Reading mutations in a minibinder against a Paenibacillaceae metal-binding protein

How does a small helical protein hold a surface that is partly greasy and partly acidic? This site, on a metal-binding protein from Paenibacillaceae, sets leucines and exposed backbone at the end of a helix beside several glutamates. Its partner here is a 65-residue minibinder.

Target sequence, possibly one domain of the protein: MQLEVQSLLARGEPVRLRESLDVVPLLAGMRGAEPVGPMEAELTARPAGGLIEVSGRLTGRIRLACSRCLTPLEETYDIPYAETFKPVPEGREDKEEDADIVPFSGSRLELRPYLESELLLHLPLAPLCDEACRGLCPECGQNLNERECGCRRERIDPRLEALRKLLDGGQQEDH

Starting binder: SLLAPYSRDVRMRIMRLLVYELGRPPSEVERIVEATPDRPSRAVTDEDERALAKREARRIHRALQ

Predicted starting complex, target first:
């Protein structure tokens, strides 16, 4: 997804862009993640005082898996996009101190890496089907949200629990 | 250290940006993370955390050049 920088700056008219993103490479590190249809980018690039302002939206659907119980999830994304780009001469160090302004060089501005980064910022680090998800039993793999599996779970004898509290206070006893 | 104390989620997002947007080697990014302990989150909105991660990743990238 490339912009012709000189044409945009010379004409002074906004340019509309609409393209699909291939998000499969971005999802490769996420278990059970896959796109449900294309991720669409609808953008407008505007010249502004020697800068280029790009704004619009990323929309699409992605199937995820709950990080605790692996239940399939489908997330719908409608992500606002806004970036300001500053053309700089090739080989010159950019002295722009505003981190919100992105320097680039050359006659074309490739937008795809920045759109991919915006999506990465919105992807959940640990998807959950529910904040209270109990996950899977580590012994048998039973989905504990659906039923108890009967596998042994370590329980602290009430006397041992009281002893642990006393050890935190520097004492020992068998209550 | 180049990383300020952030929540784990913000830190992970900074690392992802340094690798994917800014092309930093993953081994370099891992060393930066290992040198900086986590802090409990005093999170504002998710939008604020994403904006913070974006700005910090770009600042770190410029500092490494």
């Amino acid at each position: 997804m490339q912009l012709e920088v000189q044409s945009l700056l010379a004409r002074g008219e906004p340019v509309r862009l609409r393209e699909s993103l291939d998000v499969v490479p971005l999802l490769a590190g996420m278990r059970g993640a896959e796109p449900v249809g294309p991720m669409e980018a609808e953008l407008t690039a505007r010249p502004a005082g020697g800068l280029i302002e790009v704004s619009g939206r990323l929309t699409g659907r992605i199937r995820l898996a709950c990080s605790r119980c692996l239940t399939p999830l489908e997330e719908t994304y409608d992500i606002p996009y806004a970036e300001t780009f500053k053309p700089v001469p090739e080989g010159r160090e950019d002295k722009e101190e505003d981190a919100d302004i992105v320097p680039f060089s050359g006659s074309r501005l490739e937008l795809r890496p920045y759109l991919e980064s915006e999506l990465l910022l919105h992807l959940p680090l640990a998807p959950l089907c529910d904040e209270a998800c109990r996950g899977l039993c580590p012994e048998c793999g039973q989905n504990l949200n659906e039923r108890e599996c009967g596998c042994r779970r370590e329980r602290i004898d009430p006397r041992l629990e009281a002893l642990r509290k006393l050890l935190d206070g520097g004492q020992q006893e068998d209550h | 250290s180049l990383l300020a104390p952030y929540s784990r989620d913000v830190r992970m997002r900074i690392m992802r940006l340094l690798v994917y947007e800014l092309g930093r080697p993953p081994s370099e990014v891992e060393r930066i993370v290992e040198a900086t302990p986590d802090r409990p989150s005093r999170a504002v909105t998710d939008e604020d955390e994403r904006a913070l991660a974006k700005r910090e990743a770009r600042r770190i990238h410029r500092a490494l050049q």

Every structure and binding verdict below comes from computation, not from measurement. In the starting model, the binder's first helix lies against the leucine-rich patch, while its third faces target Glu83, Glu118 and His122. Mutations always refer to the binder, and each candidate is compared with the parent, the best design so far.

1. Q: Verdict on D9Q? A: Neutral, by prediction, so the parent stays. In the first helix, both aspartate and glutamine rest against target Leu125, suggesting that this contact needs no negative charge. Binder Arg13 loses a hydrogen bond to the backbone of target Leu123 at no evident cost.

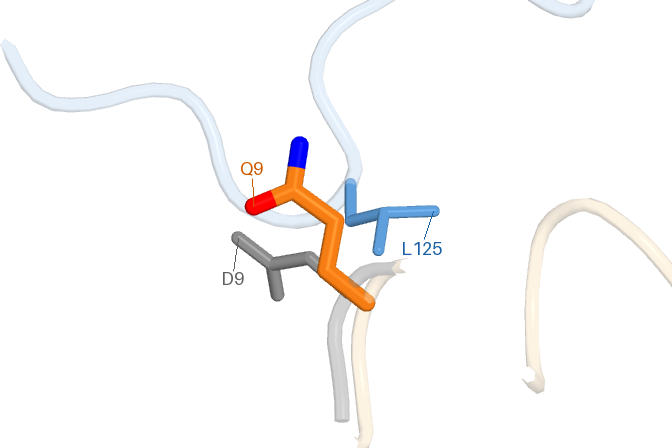
D9Q beside target Leu125, with the old side chain gray, the new one orange and the target's residues blue. Throughout, dashed lines are the polar contacts of just the one model drawn; a bond that most other predictions lack is treated as absent in the text.

2. Q: Can V44A be regarded as beneficial for engaging the target? A: No, it is predicted to be inconsequential and is not kept. Binder position 44 lies in a loop, where neither valine nor alanine makes lasting contact with the target.

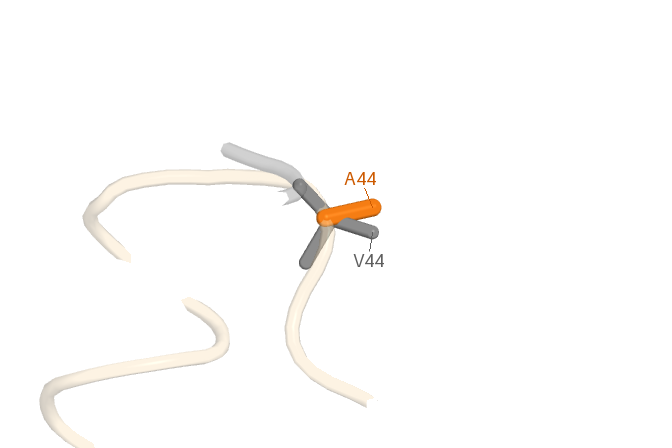
V44A, with no target residue near enough to draw.

3. Q: If R13V goes into the binder, is the complex more or less stable? A: Far less stable, by prediction. Arg13, in the binder's first helix, lies against target Leu121 and Leu125 and hydrogen-bonds to the backbone of Leu120, Leu121 and Leu123. With valine, the binder cannot be placed reliably. A short, beta-branched side chain may lack the reach, and it also suits a helix poorly.

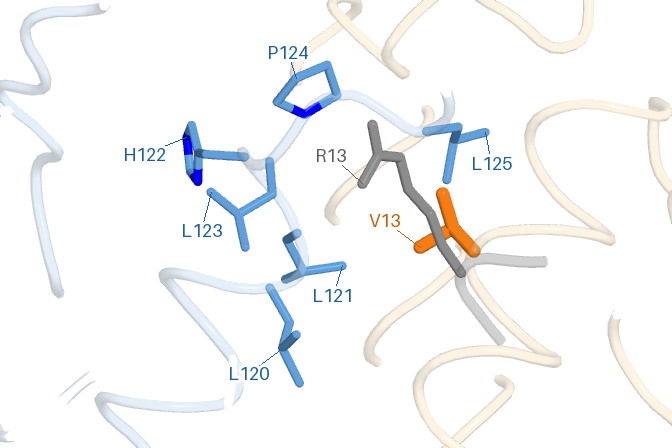
R13V beside the target stretch from Leu120 to Leu125.

4. Q: Verdict on R50M+R55Y? A: Detrimental to predicted binding. In the third helix, binder Arg50 leans on target Leu121 and His122 and hydrogen-bonds to the latter, while binder Arg55 only grazes target Ala99 and Asp100. The candidate has no dependable binding geometry. Arg50 has more to lose, but the two mutations are not separated.

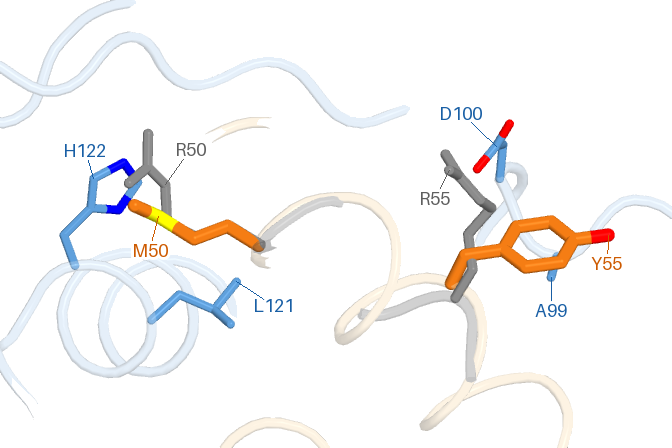
R50M+R55Y with target Ala99, Asp100, Leu121 and His122.

5. Q: Can R13V+R16E+K54E be regarded as beneficial? A: No, it is computed to be strongly detrimental, and its placement is uncertain. Besides repeating R13V, it puts one acid where binder Arg16 meets target Leu125 and another where binder Lys54 forms salt bridges with target Glu83 and Glu118. Repulsion is plausible, although R13V alone already brings a large loss.

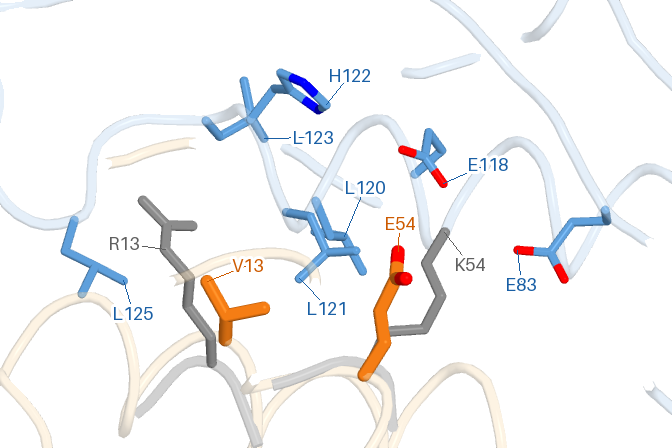
K54E and R13V laid onto the parent's pose, near target Glu83, Glu118, Leu121 and Leu125.

6. Q: With R16L in the binder, is the complex more or less stable? A: More stable in the model, and this becomes the parent. Binder Arg16 rests against target Leu125, whereas leucine only brushes it, and binder Arg13 and Arg62 each lose a hydrogen bond to the target backbone. The contacts do not explain the gain, though removing a charge from a greasy spot may help.

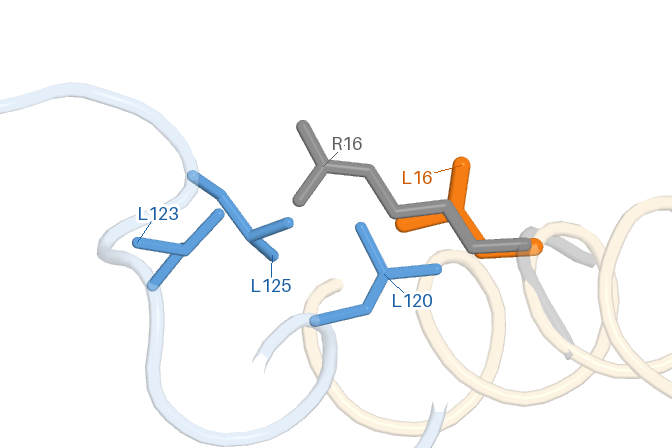
R16L with target Leu120, Leu123 and Leu125.

7. Q: Verdict on R13D? A: Strongly detrimental, by prediction. In this parent, binder Arg13 lies against target Leu121, and with aspartate no convincing arrangement emerges. A short, negative side chain is probably a poor match for leucines and backbone carbonyls.

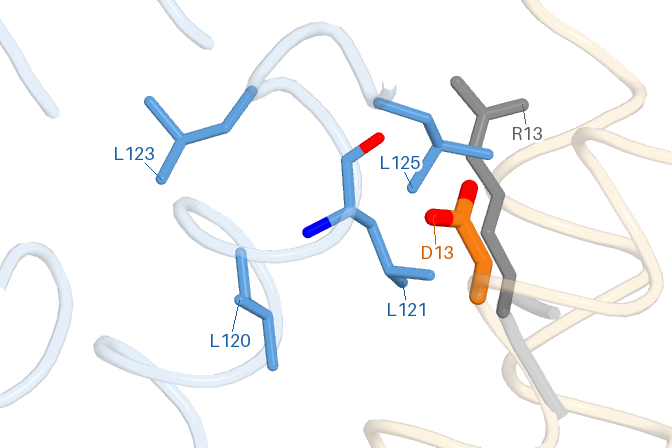
R13D laid onto the parent's pose, with target Leu120, Leu121, Leu123 and Leu125.

8. Q: Can D9L+R13V+L16M be counted as helpful for engaging the target? A: No, predicted binding is far worse. In the parent, binder Asp9 and, faintly, Leu16 touch target Leu125, while binder Arg13 meets target Leu121. The candidate cannot be positioned with confidence, so hydrophobic residues at these neighbouring positions apparently do not compensate for Val13.

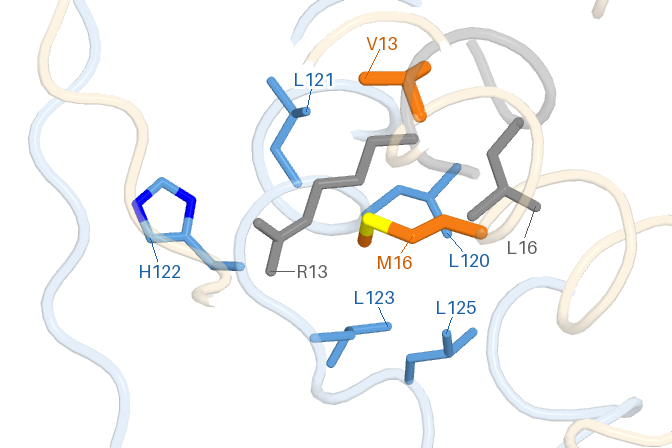
R13V and L16M with target Leu120, Leu121, His122, Leu123 and Leu125.

9. Q: If L16F+E21G+K54V goes in, is the complex more or less stable? A: Much less stable, as computed, with no trustworthy placement. Glycine removes the side chain by which binder Glu21 touches target Tyr114 and hydrogen-bonds to Ser117, and it may loosen the first helix. Valine cannot make the salt bridges of binder Lys54, and phenylalanine adds bulk near target Leu125. Any of these could contribute.

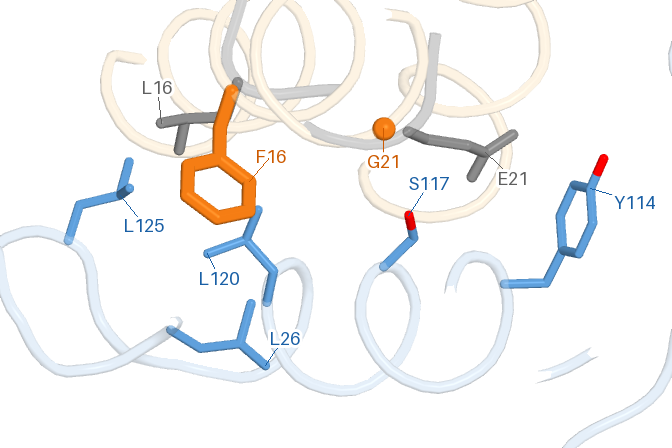
E21G and L16F laid onto the parent's pose, near target Tyr114, Ser117, Leu120 and Leu125.

10. Q: Verdict on E21M? A: Beneficial in the prediction, so it joins R16L in the parent. Methionine gives up the glutamate's contacts with target Tyr114 and Ser117 and makes no persistent ones itself. Meanwhile, binder Arg13 regains target Leu125 and its bond to the Leu123 backbone, and binder Tyr20 reaches target Pro113. The benefit may be indirect, through how the first helix settles.

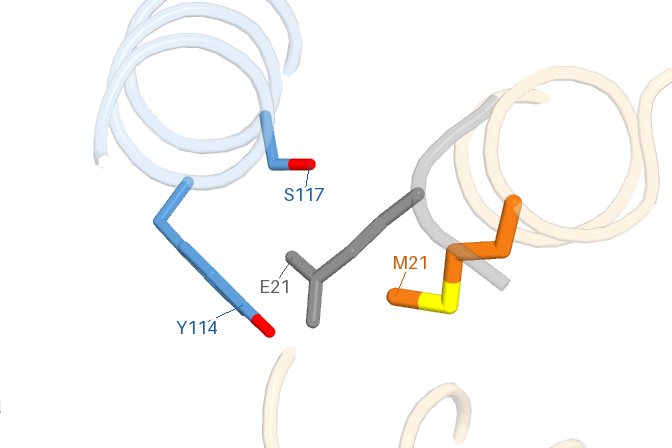
E21M with target Tyr114 and Ser117.

11. Q: Can Y20H be regarded as beneficial? A: No, it is modelled as inconsequential, and the parent stands. Binder Tyr20 touches target Leu26, Pro113, Glu116 and Leu120 and hydrogen-bonds to Glu116. Histidine instead bonds to the Pro113 backbone and sits against Glu116, Ser117 and Leu120. One polar ring seems able to stand in for the other.

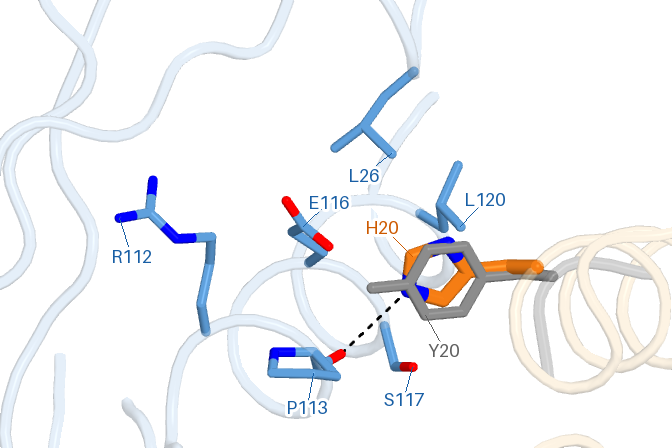
Y20H with target Leu26, Pro113, Glu116, Ser117 and Leu120.

12. Q: Does I32Y+A35R+H61G leave the complex more or less stable? A: About equally stable, by prediction, so none is kept. Binder positions 32 and 35 lie in the second helix and 61 in the third. None holds a regular contact with the target before or after, which probably explains the indifference.

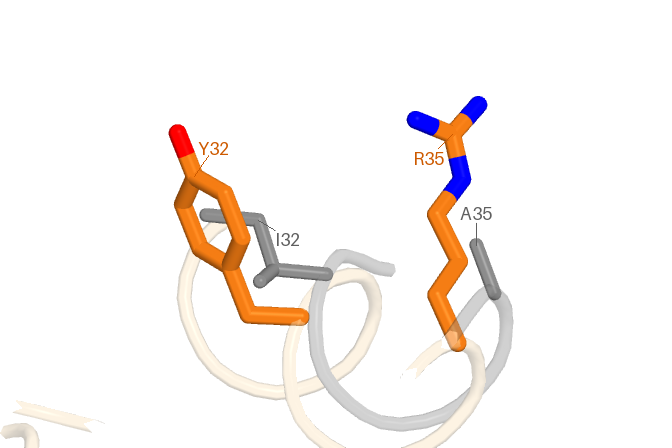
I32Y and A35R, with the old binder laid onto the new pose and no target residue close enough to draw.

13. Q: Verdict on L16R+M21E+L22T? A: Beneficial, as computed, and all three pass into the parent. Where binder Leu16 skims target Leu125, Arg16 now hydrogen-bonds to the backbone of target Leu120, Leu123 and Pro124, a natural role for arginine at a helix end. Binder Glu21 recovers its bond to target Ser117. Two mutations are reversions, so this candidate differs from the start only by L22T. Neither residue at 22 steadily touches the target, so threonine presumably acts indirectly, perhaps by changing how Arg16 is presented.

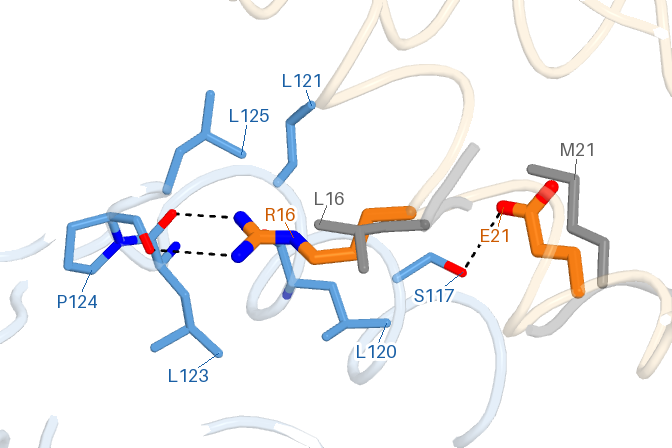
L16R and M21E with target Ser117, Leu120, Leu123, Pro124 and Leu125.

14. Q: Can R13V+R16Y be considered good for engagement? A: No, the prediction is far worse, and the binding geometry is unresolved. In the parent, these two arginines between them hydrogen-bond to the backbone of target Leu120, Leu121, Leu123 and Pro124. Valine and tyrosine are unlikely to rebuild that network, although tyrosine's share of the loss is unknown.

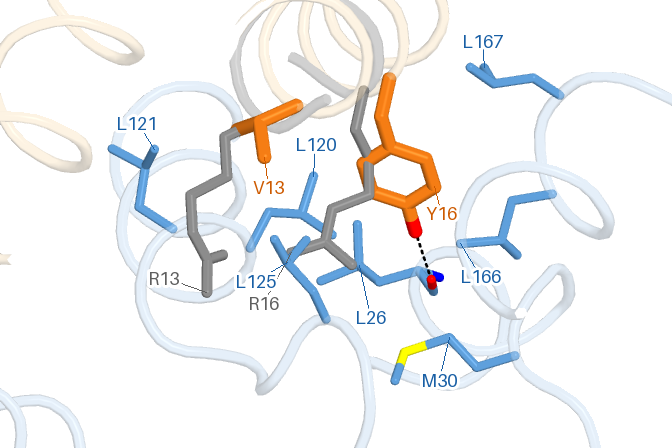
R13V+R16Y with target Leu26, Met30, Leu120, Leu121 and Leu125.

15. Q: If R8N+R50M+R58Y enters the binder, is the complex more or less stable? A: Less stable in the model, and the binder shifts. Its Met50 keeps target Leu121 but loses His122. Its Tyr58 trades a salt bridge with target Glu83 and a backbone bond to Ala99 for contact with Val102, Tyr114 and Ser117. Binder position 8 stays off the interface. The new contacts apparently do not repay the lost polar ones, but no mutation is isolated.

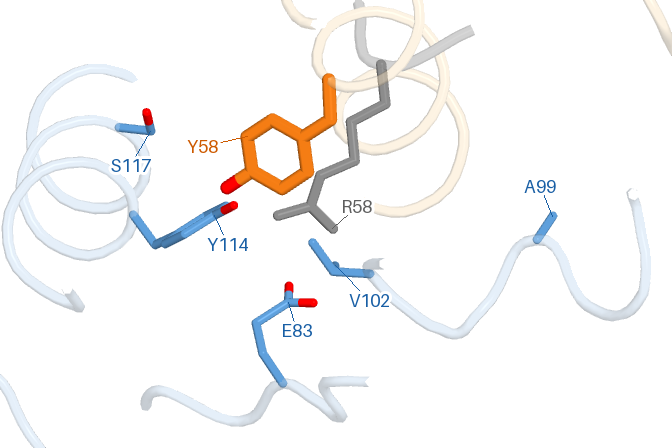
R58Y with target Glu83, Ala99, Val102, Tyr114 and Ser117.

16. Q: Verdict on R13L+Y20H? A: Beneficial for predicted binding, and the pair is carried forward. Binder Leu13 keeps contact with target Leu125 while giving up Leu121 and the arginine's backbone bonds. Binder His20 retains the bond to target Glu116 and exchanges Leu26 for Pro113. Position 13 thus needs no side-chain hydrogen bonds here, and leucine may offer the nonpolar reach and helix preference that valine and aspartate lack. Y20H alone is neutral in an earlier parent, which points toward R13L without proving its part.

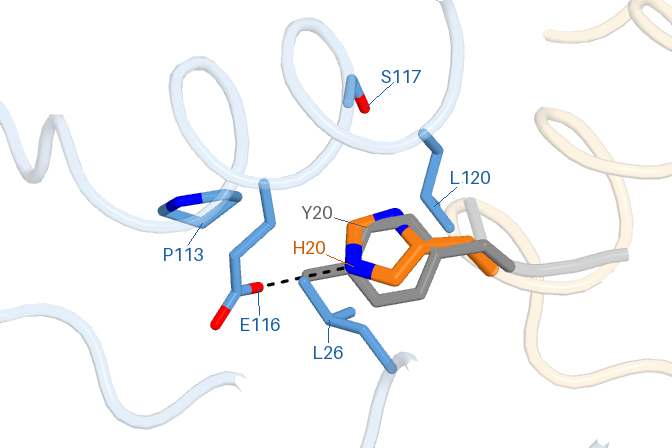
Y20H among target Leu26, Pro113, Glu116, Ser117 and Leu120.

17. Q: Can R16P+R50M+R55V be regarded as beneficial? A: No, it is expected to be severely detrimental, and no reliable docking emerges. Proline cannot make the bonds from binder Arg16 to the target backbone and probably distorts the first helix. The other mutations remove arginines that meet target His122 and Ala99, so the blame may be shared.

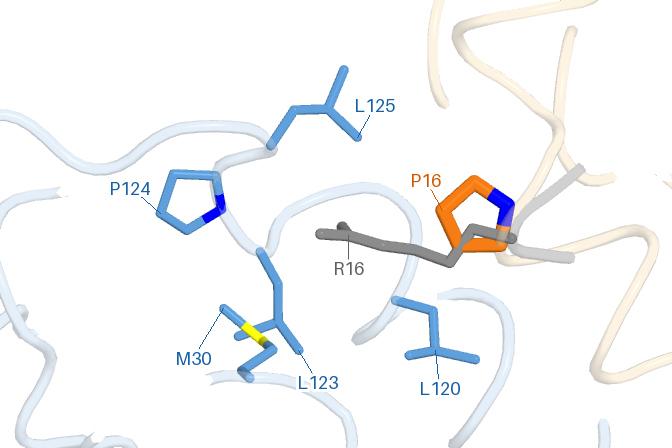
R16P laid onto the parent's pose, with target Met30, Leu120, Leu123, Pro124 and Leu125.

18. Q: With H20W+R62Y, is the complex more or less stable? A: Less stable, by prediction, so the parent remains. Binder Trp20 reaches target Pro25 and Leu26 but loses the hydrogen bond to Glu116. Binder Tyr62 lies against target Pro103 instead of bonding to the Ile101 backbone, and binder Arg50 loses its bond to target His122. Extra aromatic surface seems a poor trade for these polar links.

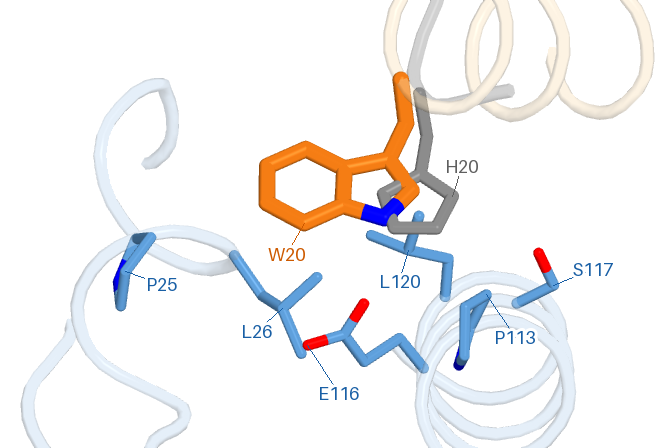
H20W with target Pro25, Leu26, Pro113, Glu116 and Leu120.

The best design overall is candidate 16, which differs from the start by R13L+Y20H+L22T. It is predicted to bind far better, with a confidently modelled interface.

Final binder: SLLAPYSRDVRMLIMRLLVHETGRPPSEVERIVEATPDRPSRAVTDEDERALAKREARRIHRALQ

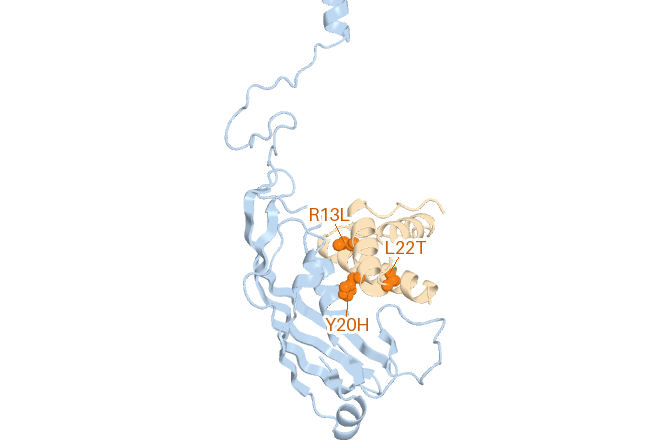
The whole final complex, with the target pale blue, the binder pale orange and side chains that differ from the start as orange spheres.

What, then, does this target want? On the binder's first helix, the predictions favor covering the leucine patch, with Asp9, Met12 and Leu13 against target Leu125, and Leu17 against target Ser117 and Leu121. Position 13 suits leucine or arginine, and position 20 a polar ring, histidine or tyrosine, near target Glu116. With Thr22 present, the favored binder uses Arg16 to hold the target backbone and Glu21 to bond to target Ser117. With Leu22, leucine at 16 and methionine at 21 rank higher, so these choices appear to depend on context.

On the third helix, the predictions favor long, positive side chains: binder Lys54 and Arg58 for the target's glutamates, Arg50 for target His122, and Arg55 and Arg62 for the target loop around Ala99 and Ile101. That evidence comes from combined mutations, so it supports the group more than any member.

The predictions most clearly disfavor valine or aspartate at binder position 13. Candidates that put proline or glycine into the contacting face of the first helix, or strip positive charge from the third, also fare poorly in the models.